Side-chain replacements in a minibinder against an SDR family oxidoreductase

The starting binder covered a largely nonpolar strand and an adjoining helix on its target, an SDR family NAD(P)-dependent oxidoreductase from Actinomycetes (possibly a single domain of it). All structures and binding outcomes were computed with a model, and none was measured.

Target sequence: MSRTYLITGAASGIGKATATRLKAQGHTVIGADLGDADIVTDLATPEGRAHLVQRAGELSGGRLDAVIAGAGLAGFEPRA

Starting minibinder, 86 residues: LIKSPNTVIVDSDKISAEELIKLIDENLDKGPVFVYLLSSKGKGSFPGIVPEKDEDILKSYLKKKGINYKIEKSLIPNAIDVKTLN

This is the structural model for those sequences.
């Protein structure tokens, strides 16, 4: 079964390793990081967090099965 | 995007990618999964938007690891902002 993941901190460390394995298993992975990611944003700022939420919604088509928050992303998306 | 997720907190210094994927797979049968990857050994801040339902679990974890933090009001309804003060 193919699933859709969002991983923050996906450019290095365990986030990168996890993204690589999930992609090899046939899953869709949306990565977020300061660079070298599908969503390039600075999660230390409120603007960067808002950008992440917007882009993740666009790239996922509004459907995420799991989020792996290596950079402190909230547990659910606020309602619009 | 994720509606009513099952929240999991893991120590990023003690889990492999394979173990993390297995843990997520075990919880996906119950619905969407949200994983906090936290490290007491990391540098920098842990800025994030945290749902109010996760506040107590996250605070307990941070205190247990000895990580200093600050809780601020969030502009996002039903959420708080959490920042580590390494």
């Amino acid at each position: 079964m193919s699933r859709t993941y969002l991983i923050t901190g996906a450019a290095s460390g365990i986030g990168k390793a996890t993204a690589t394995r999930l992609k090899a298993q046939g899953h869709t992975v949306i990565g977020a990081d300061l660079g070298d990611a599908d969503i390039v944003t600075d999660l230390a700022t409120p603007e960067g967090r808002a950008h992440l939420v917007q882009r993740a919604g666009e790239l996922s088509g509004g459907r995420l099965d799991a989020v792996i928050a290596g950079a402190g992303l909230a547990g659910f998306e606020p309602r619009a | 995007l994720i509606k009513s997720p099952n929240t999991v907190i893991v120590d990023s210094d003690k889990i492999s990618a394979e173990e993390l994927i297995k843990l997520i797979d075990e919880n996906l049968d119950k619905g969407p999964v949200f994983v906090y990857l936290l490290s007491s050994k990391g540098k920098g801040s842990f800025p994030g938007i945290v749902p109010e339902k996760d506040e107590d679990i996250l605070k307990s974890y941070l205190k247990k690891k000895g990580i200093n933090y600050k809780i601020e009001k969030s502009l996002i309804p039903n959420a708080i902002d959490v920042k580590t003060l390494n």

The binder's first helix lay against target T18, R21, L22 and I68, while its second strand made backbone hydrogen bonds with target D65, V67 and A69. Each trial modified the incumbent, the best design up to that point, and was judged against it.

Trial 1 assessed I2K, A17Y, L37H and I76Y, and the predicted effect was strongly detrimental. Binder I2 had rested on target L64, A66 and V67, binder A17 on target A17 and T18, and binder L37 on target I68 and G70. Binder I76 had no lasting partner. The variant could not be placed reliably, perhaps because charged, bulky or polar groups entered several nonpolar contacts at once.

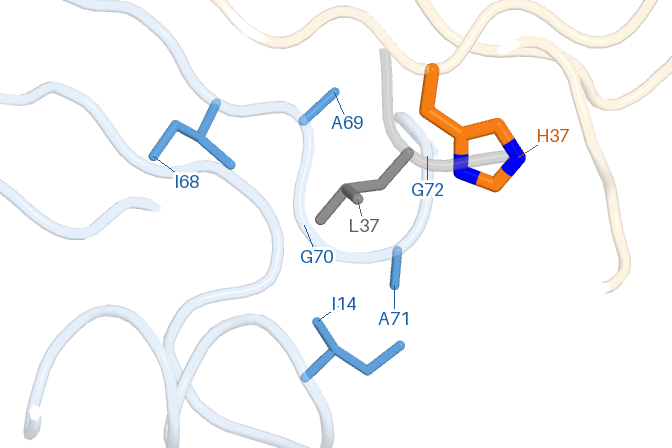
L37H near target I14 and I68 to G72, with the old side chain gray, the new one orange and target residues blue. Only one of the repeated predictions is pictured each time, with dashes for its possible hydrogen bonds; the text goes by what most predictions agree on, which may be fewer bonds.

The predicted outcome of trial 2, with S16W, V33Y, F34S and I76Y, was a large loss of binding. Binder V33 had paired through its backbone with target D65 and V67, binder F34 had covered target V67 and A69, and binder S16 had only grazed target I14. No dependable pose emerged. Disruption of the pairing strand was a plausible cause, though no replacement was isolated.

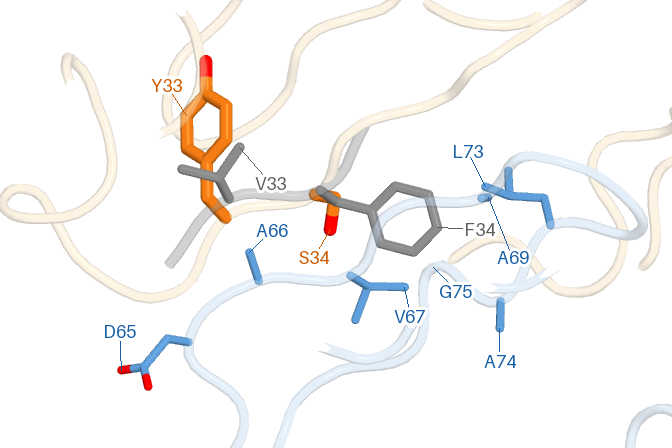
V33Y and F34S beside target D65, V67, A69 and L73.

Trial 3 tried A17F, L28F, F46A and D54E, and modelled binding dropped sharply. Binder A17 had sat against the target helix and binder L28 against target R3 and D65, whereas binder F46 and D54 had made little or no contact. The variant's placement was uncertain. Aromatic rings may have been too bulky at the two ends of the binder helix.

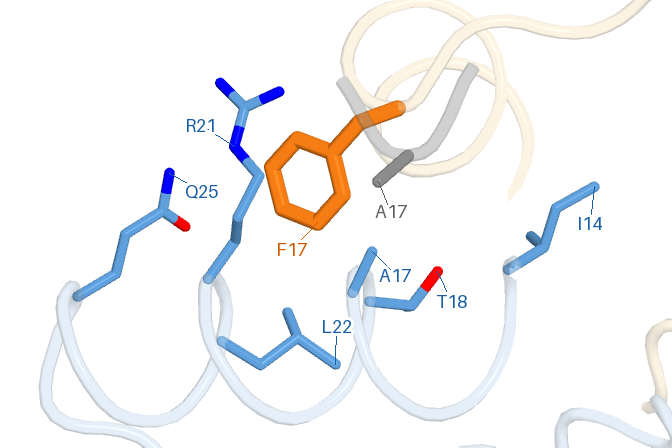
A17F near target I14, A17, T18 and R21.

In trial 4, I21R with D54N gave a much worse predicted binder. Binder I21 had nestled among target T18, R21 and L22, while binder D54 lay outside the interface. The model found no convincing complex. The likelier cause was I21R, which would bring a positive charge into a packed site beside a target arginine.

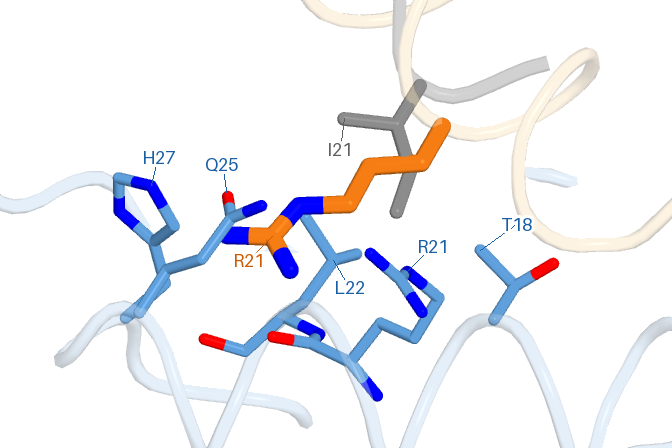
I21R superimposed on the earlier pose, near target T18, R21, L22 and Q25.

Trial 5, with F34L and G48M, was read as a probable gain in computed affinity. Binder L34 kept the contact with target V67 but gave up target A69. Binder G48 had brushed target R49, and the methionine brushed target A69 instead, while binder P47 newly met target R49. These small changes did not clearly explain the gain. Both replacements were carried forward.

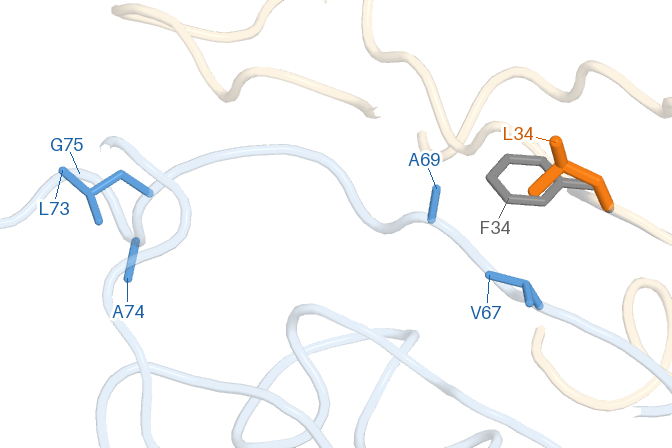
F34L beside target V67, A69 and L73.

In trial 6, the predicted engagement of the E18Q and P47A variant remained steady. Binder E18 had formed a salt bridge with target R21, which the glutamine hardly reached. At binder position 47, alanine retained target R49 but lost target A44. The salt bridge therefore appeared dispensable, and the incumbent was kept.

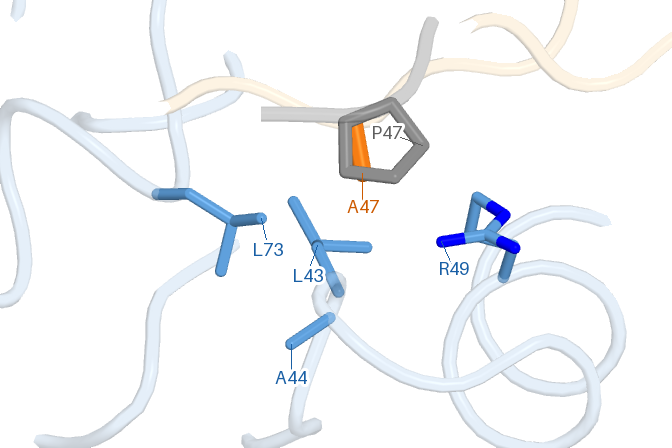
P47A near target L43, A44, R49 and L73.

Trial 7 assessed P32K, L37V, F46T and P47W, which together were predicted to be inconsequential. Binder K32 turned a faint contact with target D65 into a salt bridge, binder T46 reached target G72, and binder W47 added target L43. Binder V37 kept the backbone bond to target A69 but lost target I68 and G70, and binder L20 also left target I68. Peripheral gains may have offset poorer central packing. None was adopted.

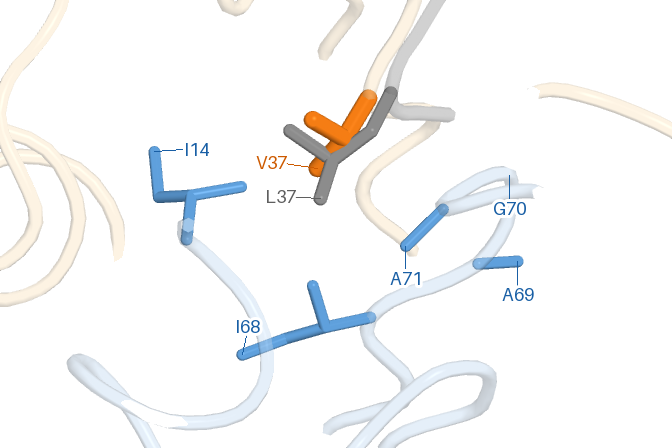
L37V beside target I14, I68, A69 and G70.

The computed outcome of trial 8, with S12K and D25E, was no real change in binding. Binder position 12, previously without a steady partner, now lay against target L73, and binder L75 met target E47. Binder E25 skimmed target Y5, as the aspartate had, and also target Q25. The added contacts apparently counted for little, and the incumbent stayed.

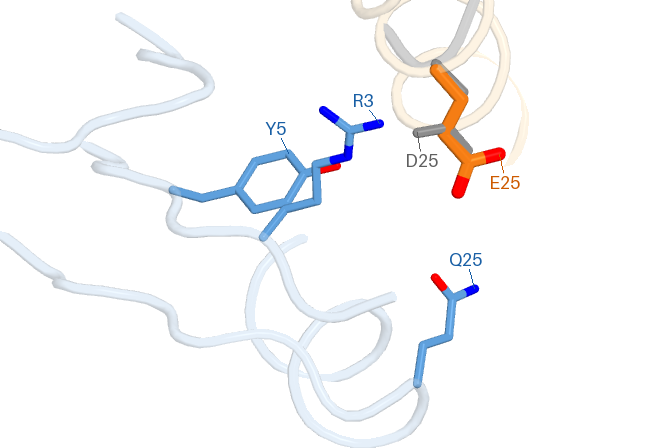
D25E near target R3, Y5 and Q25.

Trial 9 tried I24L, K53R, I76P and A79Y, and modelled binding rose. Binder L24 preserved the packing on target Y5 and I68, while binder P76 surrendered the contacts that the incumbent's isoleucine had made with target A50 and V53. Two previously idle binder positions engaged the target's C-terminal loop. Binder R53 formed a salt bridge with target E77, and binder Y79 lay on target A74 and G75, hydrogen bonding to that glycine's backbone and to target E77.

The pose shifted, bringing binder P5 onto target P78 and drawing binder P47 away from target A44 and R49. Holding the loop plausibly produced the gain, although no single replacement could be credited. All four entered the new incumbent.

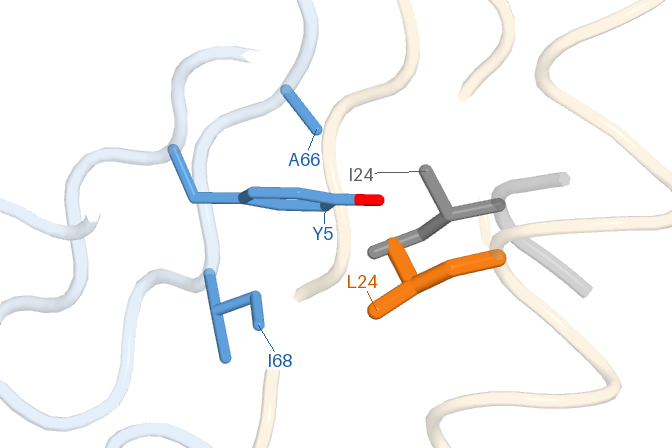
I24L beside target Y5, A66 and I68.

In trial 10, the predicted engagement of the L34D, M48P, R53K and Y79L variant faded. Binder L34 had contacted target V67, L73 and P78, whereas the aspartate scarcely met target V67. Binder P48 lost target A71 and G72, and binder K53 and L79 no longer held the target loop. The pose moved, consistent with a loss of both nonpolar packing and polar anchors along that loop.

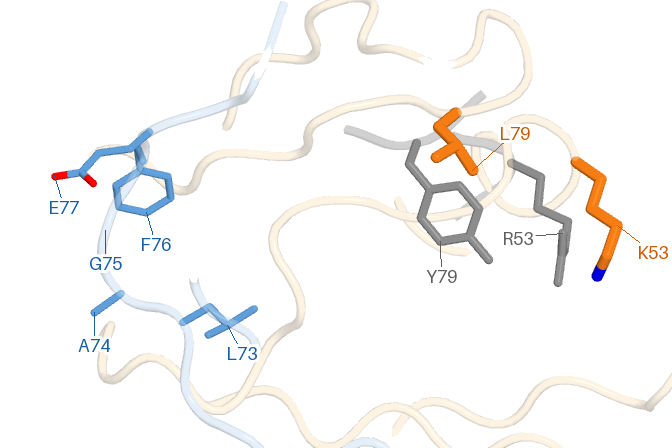
Y79L and R53K beside target L73 to E77.

Trial 11 assessed P5W with L75Y, and the computed verdict was strongly detrimental. Binder P5 had rested on target P78, and binder L75 had made a backbone hydrogen bond to target R49. Neither aromatic residue found a stable partner. In the altered pose, binder P32 left target R79 and A80, and binder L34 left target L73, suggesting that added bulk unsettled the wider interface.

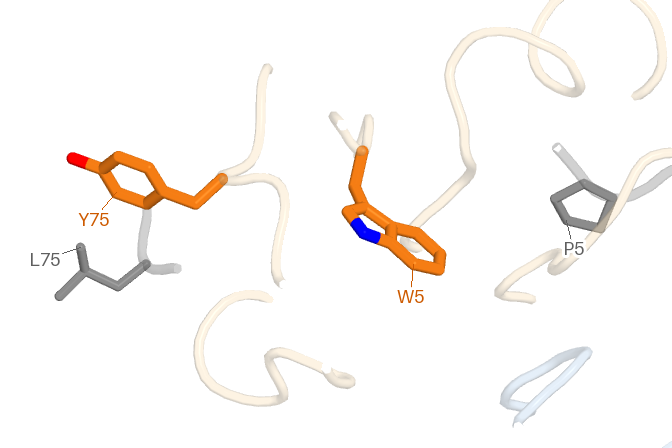
P5W and L75Y, with the old binder superimposed on the new pose and no target residue near enough to draw.

The predicted outcome of trial 12, with L28W, I49E, P51N and Y79F, was a large loss of binding. The binder shifted, and its W28 added target A66 to the leucine's contacts. However, binder E49 lost target R49 and the backbone bond to target L73, and binder N51 also lost target L73. Binder F79, lacking the tyrosine hydroxyl, left the loop for target R49 and V53. Release of the loop probably outweighed the new packing.

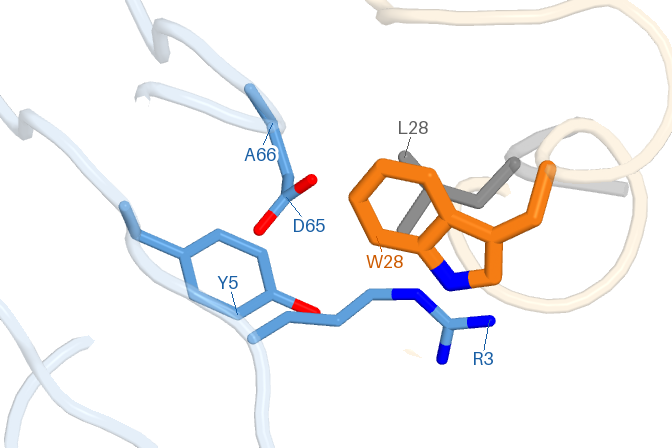
L28W beside target R3, Y5, D65 and A66.

Trial 13 tried L24M, L34I, M48L and S74Q, and modelled binding dropped. Binder M24 still met target Y5 and I68, and binder position 74 remained marginal. As the pose changed, binder I34 kept only a faint contact with target V67, and binder L48 lost the methionine's packing on target A71 and G72. Both stayed hydrophobic, so side-chain shape may have mattered as well.

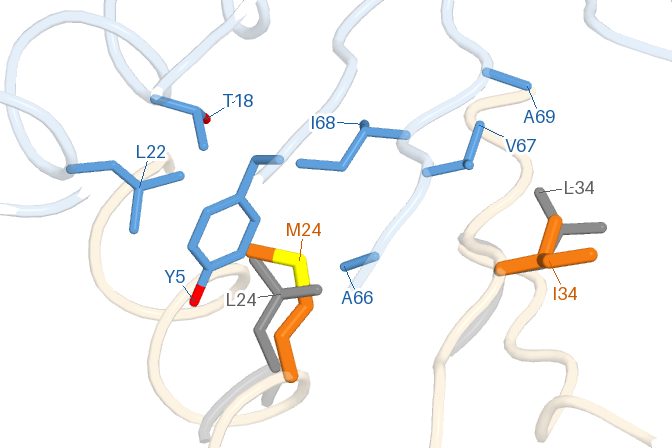
L24M and L34I near target Y5, V67, I68 and A69.

In trial 14, V33W with R53F gave a far worse predicted binder. Binder V33 had paired with the backbone of target D65 and V67, and binder R53 had bridged to target E77. No reliable arrangement was found. Phenylalanine cannot form that salt bridge, and a large ring at binder position 33 may have obstructed strand pairing, as was also possible in trial 2.

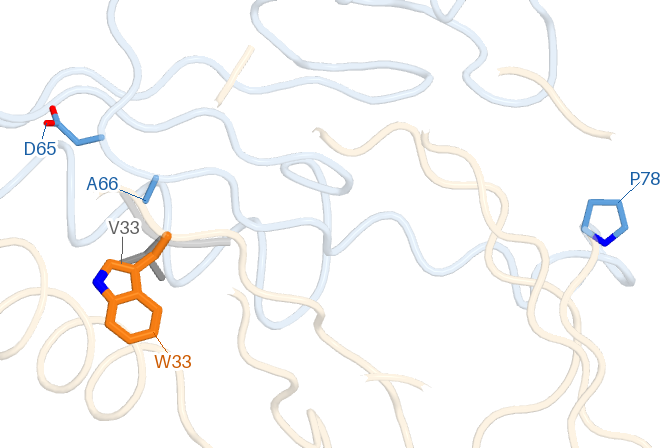
V33W near target D65, A66 and P78.

Trial 15, with L20S and I49Y, was read as a probable large loss in computed affinity. Binder L20 had covered target T18 and I68, while binder I49 had leaned on target R49 and bonded to the backbone of target L73. The variant could not be positioned with confidence. Serine may have left target I68 poorly covered, though the tyrosine could also have contributed.

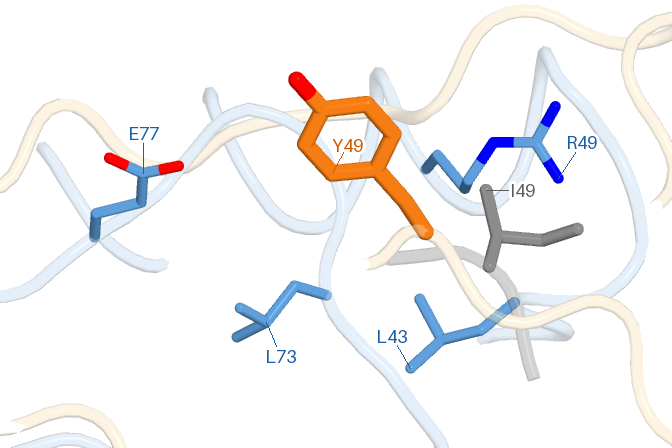
I49Y superimposed on the earlier pose, near target L43, R49, L73 and E77.

In trial 16, the predicted engagement of the I21F and D29G variant fell steeply. Binder F21 kept target R21 and L22 but exchanged target T18 for Q25, and binder G29 lost only a slight contact with target R3. The pose moved, separating binder A17 from the target helix and binder L20 from target I68. With trial 4, this suggested that binder position 21 had little room for a larger side chain, although glycine may also have loosened the helix.

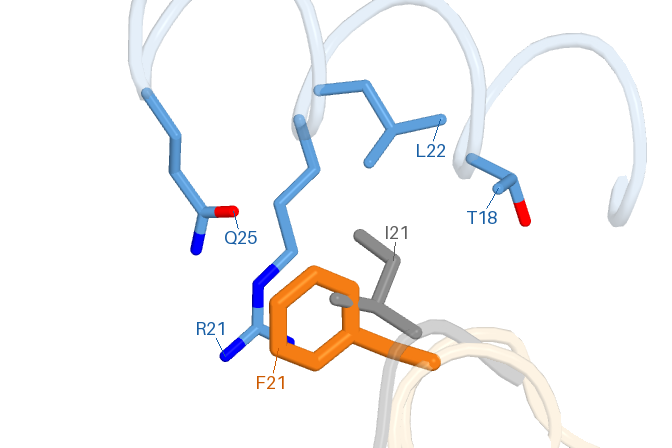
I21F beside target T18, R21, L22 and Q25.

Trial 17 assessed P32D, L34Q, I49W and R53M, and the predicted effect was detrimental. Binder Q34 hydrogen bonded to the backbone of target V67 and G75, and the backbone of binder W49 paired with target G72 and A74 instead of L73. However, binder D32 gave up the proline's packing on target P78 to A80 and sat near the like charge of target D65, while binder M53 lost target E77. The new hydrogen bonds apparently did not compensate.

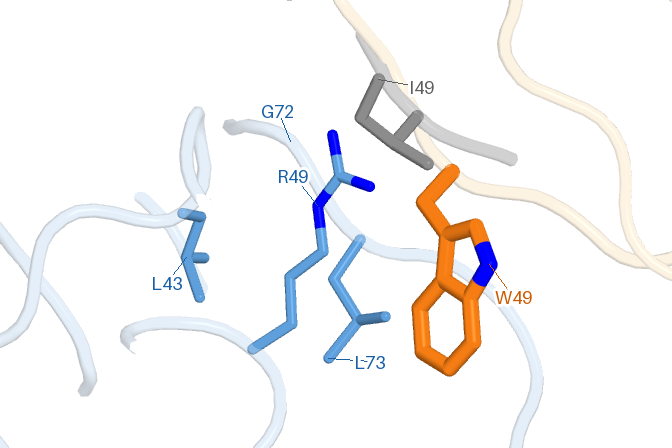
I49W near target L43, R49, G72 and L73.

The computed outcome of trial 18, with I21G and L24D, was a large loss of binding. Binder I21 had filled the site formed by target T18, R21 and L22, and binder L24 had covered target Y5 and I68. No credible pose resulted, probably because removing one side chain and charging the other dismantled the helix's hydrophobic face.

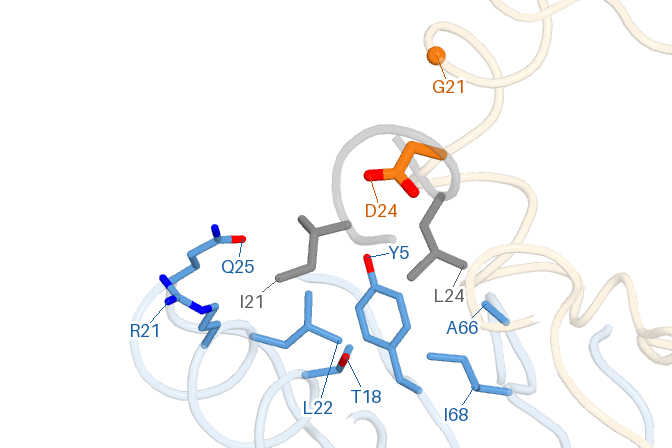
L24D and I21G superimposed on the earlier pose, near target Y5, T18, L22 and I68.

The best design overall came from trial 9 and carried I24L, F34L, G48M, K53R, I76P and A79Y. It was predicted to bind better than the starting design, and its interface was modelled with moderate confidence.

Final sequence: LIKSPNTVIVDSDKISAEELIKLLDENLDKGPVLVYLLSSKGKGSFPMIVPERDEDILKSYLKKKGINYKIEKSLPPNYIDVKTLN

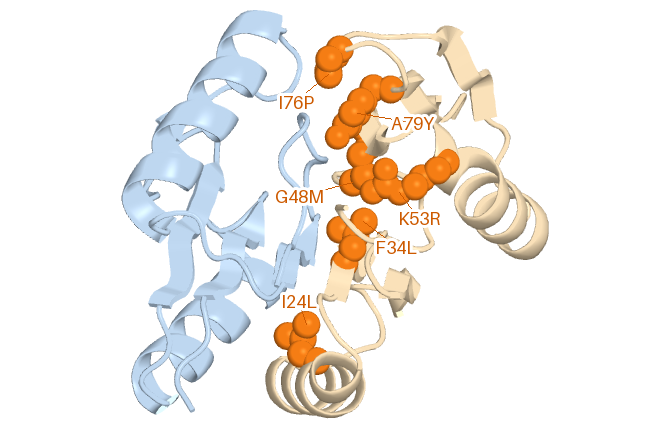
The final complex, with the target pale blue, the binder pale orange and side chains that differ from the start as orange spheres.

The predictions favored a binder helix with a small residue at position 17 and aliphatic side chains at 20, 21, 24 and 28, together covering target Y5, T18, L22 and I68. Beside it, binder V33, V35 and L37 paired with the target backbone from D65 to A69. The target's C-terminal loop was best served by nonpolar packing from binder P5, P32, L34, M48 and P51, a backbone bond from binder I49, and binder R53 and Y79 as polar partners for target E77.

The salt bridge from binder E18 appeared optional, and binder positions 12, 25 and 47 tolerated the replacements tried. Because replacements always came in groups, preferences at single positions remained inferences. Within that limit, the predictions disfavored large rings at binder positions 17, 21 and 33, polar or charged residues at 20, 21, 24, 34 and 49, and changes that released the target loop.